# An antibody Fv against a bacterial DUF2958 domain-containing protein

A tyrosine on a β-strand of the target, a bacterial DUF2958 domain-containing protein, meets both chains of the starting antibody Fv. Around it lie further aromatic residues, a hydrophobic patch and several glutamates. All structures and binding outcomes here are computed predictions, not measurements.

Target sequence: MKLLTAADRRALPALYAQESRGYDAVAYVKFFDPCGAATWYITEFDGDDILFGLCDLGFGEPELGYVNLSELQAVRGPLGLGVERDLYWTPRALRECAVSGVLR

Starting design: VH: EVQLVESGGGLVQPGGSLRLSCAASGFTLSSYAIHWVRQAPGKGLEWVASIYSKKNLKSYADSVKGRFTISADTSKNTAYLQMNSLRAEDTAVYYCAREDILEILGVIILRNGMDYWGQGTLVTVSS VL: DIQMTQSPSSLSASVGDRVTITCRASQSIYSKLAWYQQKPGKAPKLLIYSASTLQSGVPSRFSGSRSGTDFTLTISSLQPEDFATYYCQQYLRLRATFGQGTKVEIK

Co-folded model of the target and the binder:
């Protein structure tokens, strides 16, 4: 499944563009694993393959990290389902993406 | 045993160029982030550039962007720093260091800070 | 850029003293902070990562803590070999920033 739309590619700022915003950085896109607990809140994109965001992988505290779009699109779970884009996501600050005490 | 050995430092005139090498042994260089950090005489540590060659992820300090290029040759297990248009303020000991990368479900997380450092190579930019 | 403000710039202490060095980040870096020790003429040595996790082989007299964007390195009982300069460093992204350093001198 293609995870980014043309609109997403236009909205996502370049890597480091939101560095100074800290918790106020906006997550423009949310991805999730429908077969598990993993969730990716994407704040930045290099225009090619490198995403950056808050990644909650379901077995620890969420972490900021880089992820390759191509690799994320290739993920398949035990049921053969891949990572999905949250179609109802509205952009919001990272501080609004995590329950209090979830960010490390 | 993990080792990083820098080489290629020396005396160069302003406007000149040098290429530094960071030869890694005891680990696969492409599986770690490699950093160049410099220290001017009597001054603190200043980060210069980083590479995670497995994913072609690179970054540069603003002070060197456009003048310095970081690269890696995985067949030689070596990282490089090409330094062009050198200035007097680039005079420093240049260290290379590695940083462990955690990869889970394609996510790349910086984890441990810089756990192993080389002994440095001196670059002097002077007329 | 994320600025790391380290204090004090230098201090003098006696063997056996408790030493505290602080570092403040200009924005949240979560727990992505490392402390390094550097002796004259030597490369830095990692002491602590993730704000409070002791690197293997580092004596237990070293500890780190975090309160928001304020980070502290503590040496519970200063030893002669601890005479060095200490740096904090954020590693939130593949773009590091160091504090300016704290020189610890023995009286």
């Amino acid at each position: 499944m293609k995870l980014l739309t043309a609109a997403d590619r236009r909205a996502l700022p370049a890597l480091y563009a939101q560095e100074s915003r800290g918790y106020d950085a906006v997550a423009y896109v949310k991805f999730f694993d429908p077969c598990g607990a993993a969730t990716w809140y994407i704040t930045e994109f290099d225009g090619d393959d490198i995403l950056f965001g808050l990644c909650d992988l379901g077995f620890g505290e969420p972490e900021l990290g880089y992820v390759n779009l191509s690799e994320l699109q290739a993920v398949r779970g035990p049921l053969g389902l891949g990572v999905e884009r949250d179609l109802y996501w509205t952009p919001r600050a990272l501080r609004e993406c995590a329950v209090s005490g979830v960010l490390r | 045993e993990v080792q990083l050995v820098e080489s290629g430092g020396g005396l160069v005139q302003p406007g000149g160029s040098l290429r530094l090498s960071c030869a890694a042994s005891g680990f696969t260089l492409s599986s770690y982030a490699i950093h160049w950090v410099r220290q001017a005489p009597g001054k603190g540590l200043e980060w210069v550039a980083s590479i995670y060659s497995k994913k072609n992820l690179k970054s540069y300090a603003d002070s060197v962007k456009g003048r310095f290029t970081i690269s890696a040759d995985t067949s030689k297990n070596t990282a490089y720093l090409q330094m062009n248009s050198l200035r007097a303020e680039d005079t420093a000991v240049y260290y290379c260091a590695r940083e462990d990368i955690l990869e889970i479900l394609g996510v790349i997380i910086l984890r441990n800070g810089m756990d192993y450092w080389g002994q440095g190579t001196l670059v002097t930019v002077s007329s | 850029d994320i600025q790391m403000t380290q204090s004090p710039s230098s201090l003098s202490a006696s063997v056996g003293d408790r030493v505290t060095i602080t570092c403040r980040a200009s924005q949240s870096i979560y727990s992505k902070l490392a402390w390094y020790q550097q002796k004259p003429g030597k490369a830095p040595k990692l002491l602590i990562y993730s704000a409070s996790t002791l690197q293997s082989g580092v004596p237990s007299r070293f500890s780190g803590s975090r309160s928001g964007t304020d980070f502290t390195l503590t040496i519970s009982s200063l030893q002669p070999e601890d005479f060095a300069t200490y740096y904090c460093q954020q590693y939130l992204r593949l773009r590091a920033t160091f504090g300016q350093g704290t020189k610890v001198e023995i009286k």

Numbering is sequential along each chain. Binder residues are marked VH or VL, and unmarked residues belong to the target, including that tyrosine, Tyr66. Each trial makes one substitution in the template, the best design so far.

## CDR-L3 and CDR-H2 around Tyr16 and Tyr66

The first trial, VL R95P, replaces a CDR-L3 arginine that rests against Tyr16. For this variant, predicted affinity falls sharply relative to the template. The model cannot place the proline against the target with confidence. Proline restricts the backbone and lacks an amide hydrogen, so it may disturb the loop as well as removing the arginine's contact.

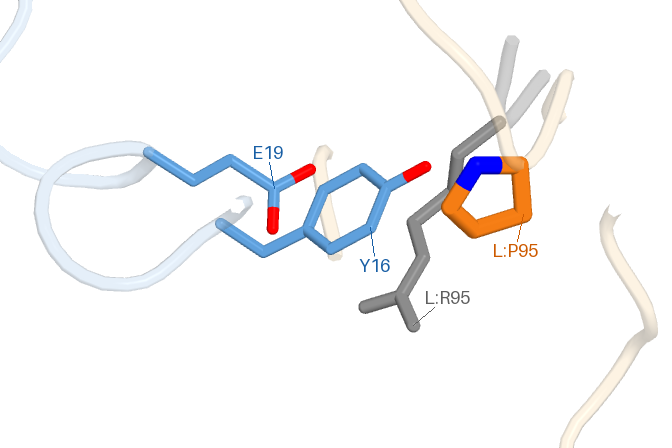
VL R95P near Tyr16 and Glu19, with the old side chain in gray, the new one in orange and target residues in blue. These views use one predicted model apiece and draw its polar contacts as dashes; the description keeps to bonds found in a majority of the models.

VH L57I alters a CDR-H2 leucine lying against Ile50 and Tyr66. Following this substitution, the binder is expected to hold the target about as tightly as the template, which is retained. Isoleucine reaches the same two residues, suggesting that this surface accepts either isomer. A backbone hydrogen bond from VL Leu94 to Tyr16 disappears without evident cost.

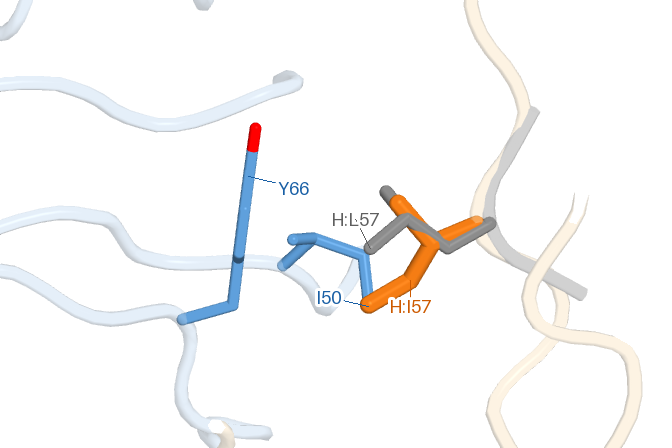
VH L57I beside Ile50 and Tyr66.

VL R93V removes an arginine that contacts Tyr16, Glu19 and Phe52 and forms a salt bridge with Glu44. The variant is predicted to be a much worse binder. Valine still touches both aromatic residues but loses Glu19 and the salt bridge, and VL Gln27 leaves Ser20. Arginine probably suits this spot because its long stem lies against the rings while its charged tip reaches the carboxylate.

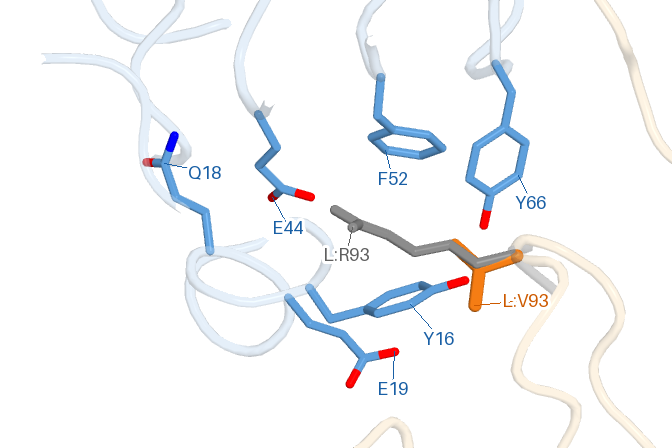
VL R93V among Tyr16, Gln18, Glu19, Glu44, Phe52 and Tyr66.

VL L94V shortens a leucine that leans on Tyr66 and hydrogen-bonds through its backbone to both Tyr16 and Tyr66. The model indicates essentially unaltered binding, and the template stands. Valine keeps both interactions with Tyr66, while the backbone bond to Tyr16 passes to VL Arg95. The exact side chain may matter less here than the backbone.

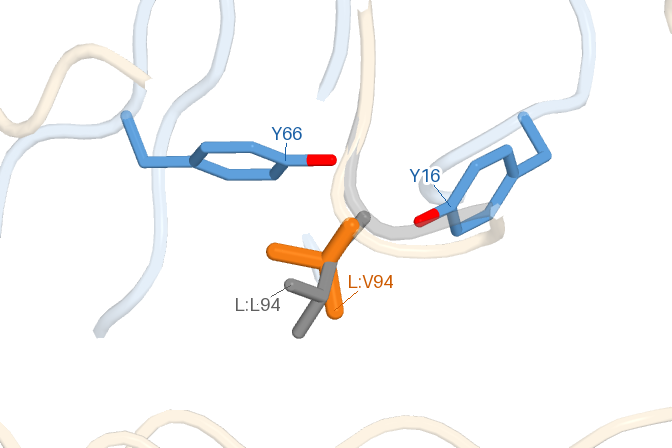
VL L94V with Tyr16 and Tyr66.

VL R95Y puts an aromatic ring in place of the arginine that contacts Tyr16. The computed verdict is detrimental. The tyrosine touches Tyr16 and Glu19 and hydrogen-bonds to the latter, but VL Leu94 loses its bond to Tyr16 and its packing on Tyr66. Those losses alone may not explain the result, and the ring's bulk or the missing positive charge near Glu19 could contribute.

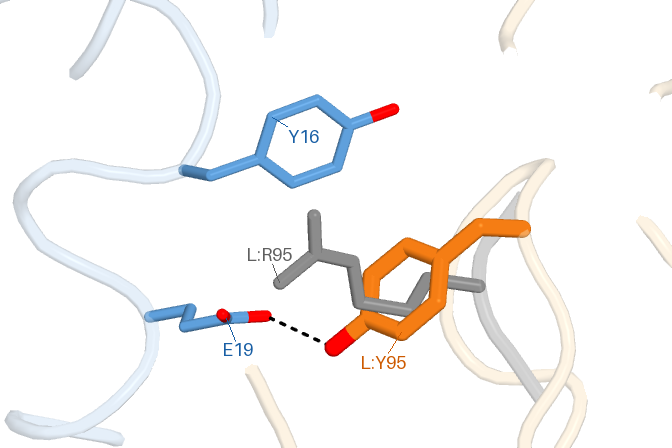
VL R95Y beside Tyr16 and Glu19.

VH S59G removes a CDR-H2 side chain that only grazes Tyr16. With this substitution, the modelled binder appears to bind just as tightly, and the template is kept. Glycine makes no consistent contact, so the serine probably contributes little. VL Leu94 loses the same two interactions as in the preceding trial, which argues that neither is essential.

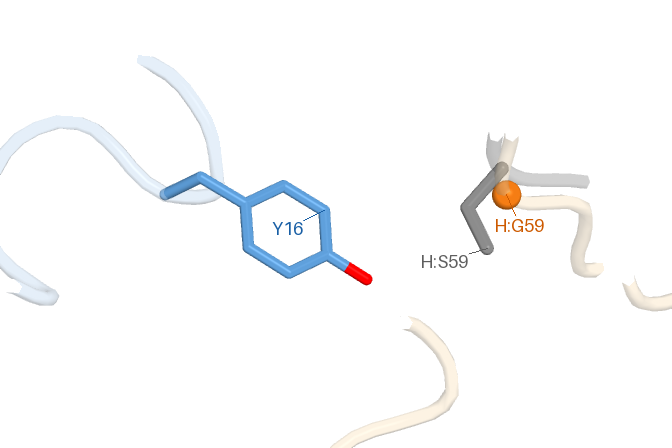
VH S59G near Tyr16.

## The strand from Glu63 to Asn68

VH I109L changes a CDR-H3 isoleucine that sits against Glu63. Predicted affinity rises, and this variant becomes the template. Leucine keeps the Glu63 contact, VH Gly106 gains a main-chain hydrogen bond with Asn68, and VH Arg111 forms a salt bridge with Glu63. Some packing is lost, including VH Ile104 on Leu57 and VH Val107 on Gly65. Moving the side-chain branch away from the backbone may let the loop settle better along the strand.

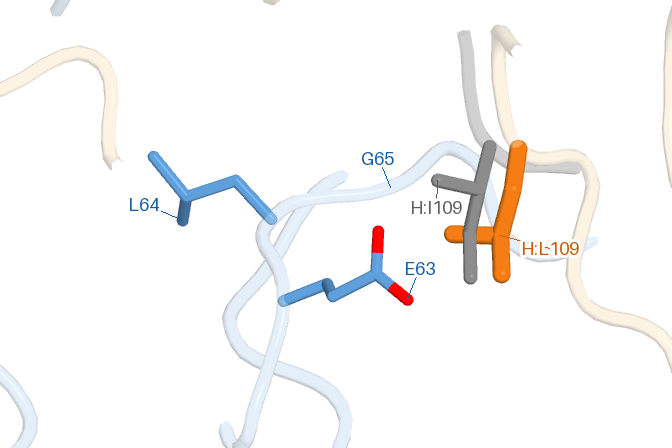
VH I109L alongside Glu63, Leu64 and Gly65.

VL L94P replaces the leucine whose backbone hydrogen-bonds to Tyr16 and Tyr66 and whose side chain meets Tyr66. The binder is expected to bind less tightly than the template. Proline still touches Tyr66 but makes neither hydrogen bond, although VL Arg95 picks up one to Tyr16. VL Arg93 also loses contact with Glu19. Because the tolerated valine kept the bond to Tyr66, its loss is a likely cause.

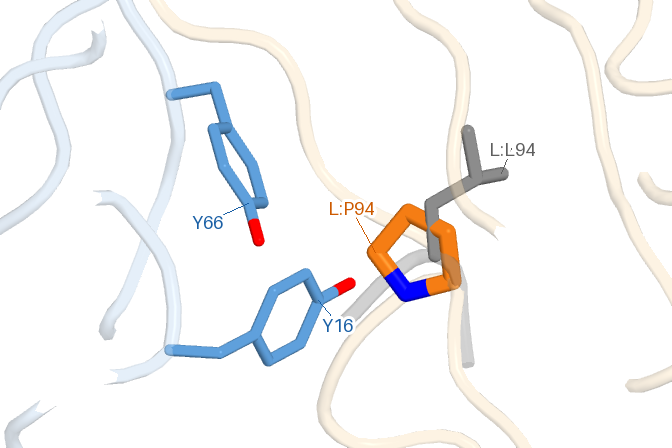
VL L94P with Tyr16 and Tyr66.

VH I108P replaces a CDR-H3 isoleucine that both packs against Tyr66 and pairs with it backbone to backbone. The prediction is a far worse binder. The packing survives, but the main-chain bond is gone, as is the one between VH Gly106 and Asn68. New hydrophobic contacts with Leu57, Phe59 and Val67 do not compensate. CDR-H3 seems to depend on strand-like pairing, which proline cannot sustain at this position.

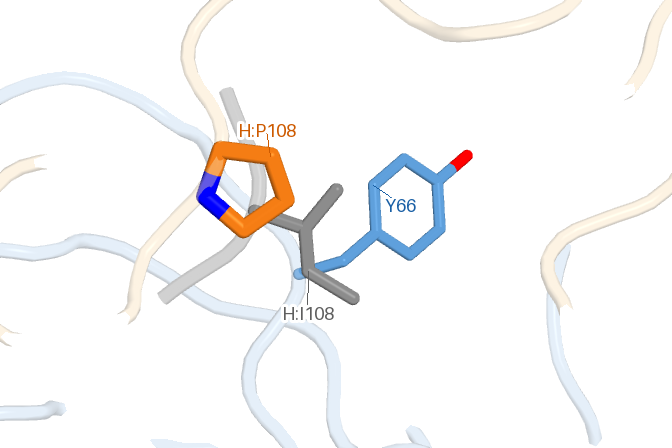
VH I108P against Tyr66.

## The glutamates and their neighbours

VH K55R exchanges a CDR-H2 lysine that forms a salt bridge with Glu71. The model indicates improved binding, and the substitution joins VH I109L in the template. Arginine keeps the bridge and also packs against Asn68 and Glu71, probably helped by its broad guanidinium group. An unfavorable approach of VH Glu103 to Glu71 disappears and VH Leu105 contacts Leu57, although VH Arg111 loses its bridge to Glu63.

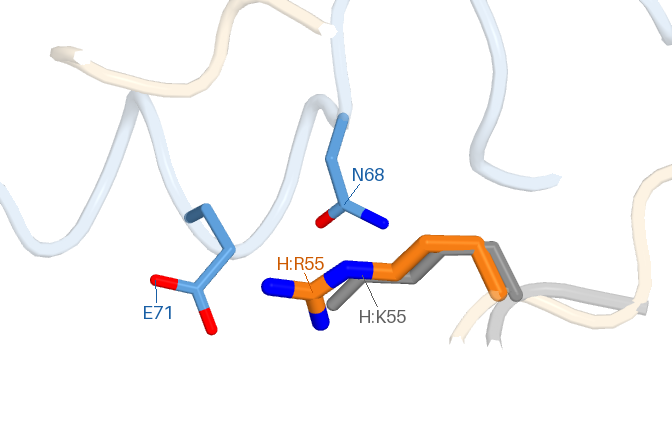
VH K55R with Asn68 and Glu71.

VH L109T puts a small polar residue in place of the leucine on Glu63. The substitution is computed to be detrimental. Threonine still touches Glu63, and VL Lys32 adds packing there, so the contacts do not explain the decline. Like the original isoleucine, threonine branches next to the backbone, a shape this position may disfavor.

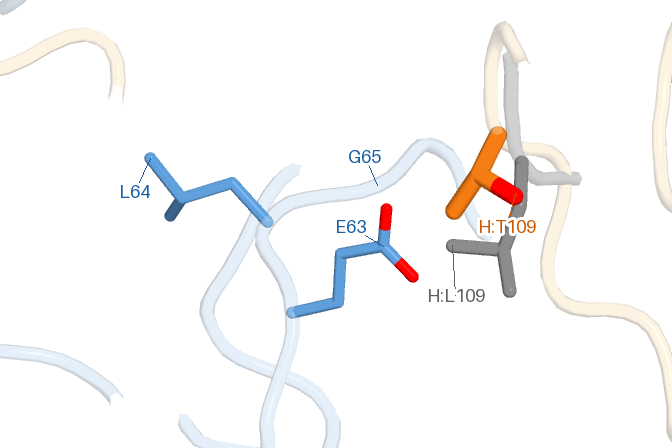
VH L109T alongside Glu63, Leu64 and Gly65.

VH L57I is tried on the current template, where the leucine contacts only Tyr66. The modelled binder appears to bind about as tightly, so the leucine stays. Isoleucine adds a contact with Ile50, while VL Ser28 loses a hydrogen bond to Tyr23 and CDR-L3 shifts its contacts around Tyr16 and Tyr66. The two isomers again seem interchangeable.

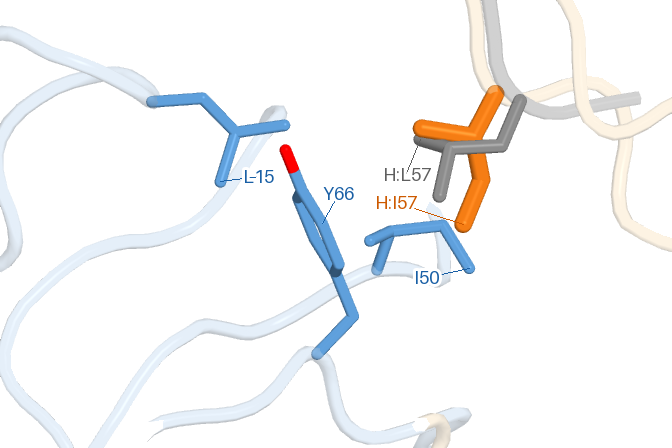
VH L57I near Leu15, Ile50 and Tyr66.

VL R95H replaces the arginine on Tyr16, which in this template also forms a salt bridge with Glu19. Predicted affinity stays level, and the arginine is kept. Histidine gives up the bridge but packs against Tyr16 and hydrogen-bonds to it through the backbone. A full positive charge therefore seems unnecessary, and the earlier tyrosine's difficulty may lie more in its size.

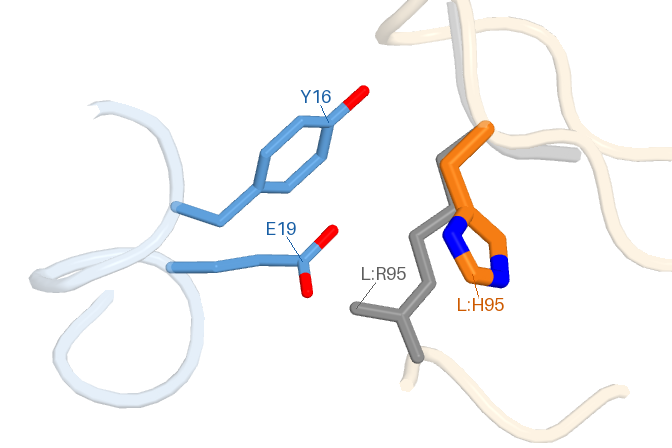
VL R95H beside Tyr16 and Glu19.

## CDR-H3 near Tyr66 and Trp40

VH I108L swaps the isoleucine that packs and pairs with Tyr66 for its isomer. The variant is expected to bind less tightly than the template. Leucine preserves both interactions, VH Leu110 reaches Tyr66, and VH Arg111 regains its bridge to Glu63, so the contacts offer no explanation. Isoleucine's preference for an extended backbone may help here, consistent with the larger penalty for proline.

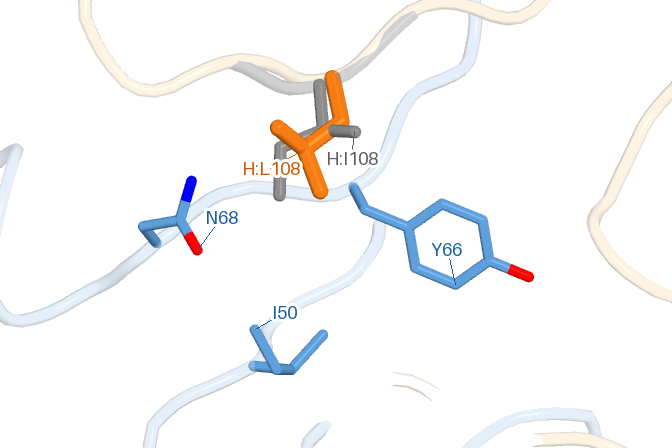
VH I108L with Ile50, Tyr66 and Asn68.

VH V107A trims a valine that touches Trp40, Cys55 and Leu57. The variant is predicted to be a better binder and becomes the template. Alanine contacts only Cys55, but VH Leu105 gains a backbone hydrogen bond to Trp40, VH Leu110 meets Tyr66, and VH Arg111 bridges to Glu63. The smaller side chain may relieve crowding and let the surrounding loop fit more closely.

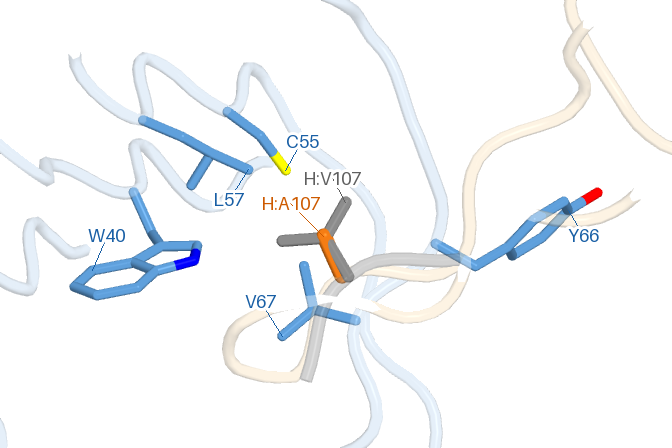
VH V107A among Trp40, Cys55, Leu57, Tyr66 and Val67.

## What the target wants from a binder

The best design carries VH K55R/V107A/I109L. It is predicted to bind far better than the starting design, with a confidently modelled interface.

Final design: VH: EVQLVESGGGLVQPGGSLRLSCAASGFTLSSYAIHWVRQAPGKGLEWVASIYSKRNLKSYADSVKGRFTISADTSKNTAYLQMNSLRAEDTAVYYCAREDILEILGAILLRNGMDYWGQGTLVTVSS VL: DIQMTQSPSSLSASVGDRVTITCRASQSIYSKLAWYQQKPGKAPKLLIYSASTLQSGVPSRFSGSRSGTDFTLTISSLQPEDFATYYCQQYLRLRATFGQGTKVEIK

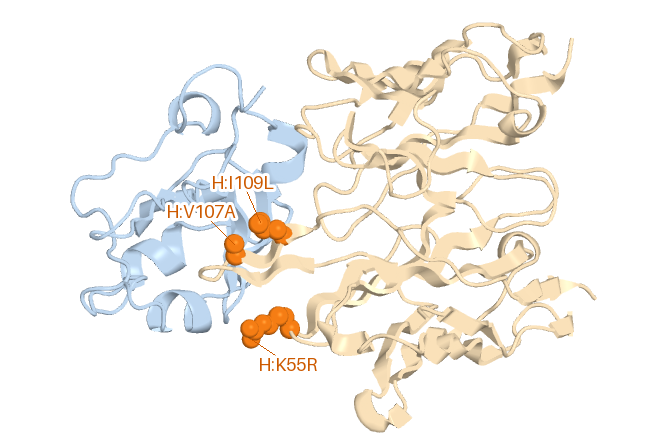
The final complex, with the target in pale blue, the binder in pale orange and side chains that differ from the start as orange spheres.

The predictions favor a binder that engages the Tyr66 strand through its backbone, with VH Ile108 and VL Leu94 bonding to Tyr66 and VH Gly106 to Asn68. Along CDR-H3, they prefer a small alanine at VH 107 beside Cys55, isoleucine at VH 108 and leucine at VH 109. They also favor arginine at VL 93, reaching Glu44, and at VH 55, facing Glu71.

Other positions appear more forgiving: VH 57 accepts leucine or isoleucine, VH 59 serine or glycine, VL 94 leucine or valine, and VL 95 arginine or histidine. The predictions argue against proline at VH 108, VL 94 or VL 95, valine at VL 93, tyrosine at VL 95, leucine at VH 108 and threonine at VH 109. Added contacts alone do not ensure better predicted binding, and backbone pairing and well-placed charges seem the more useful guides.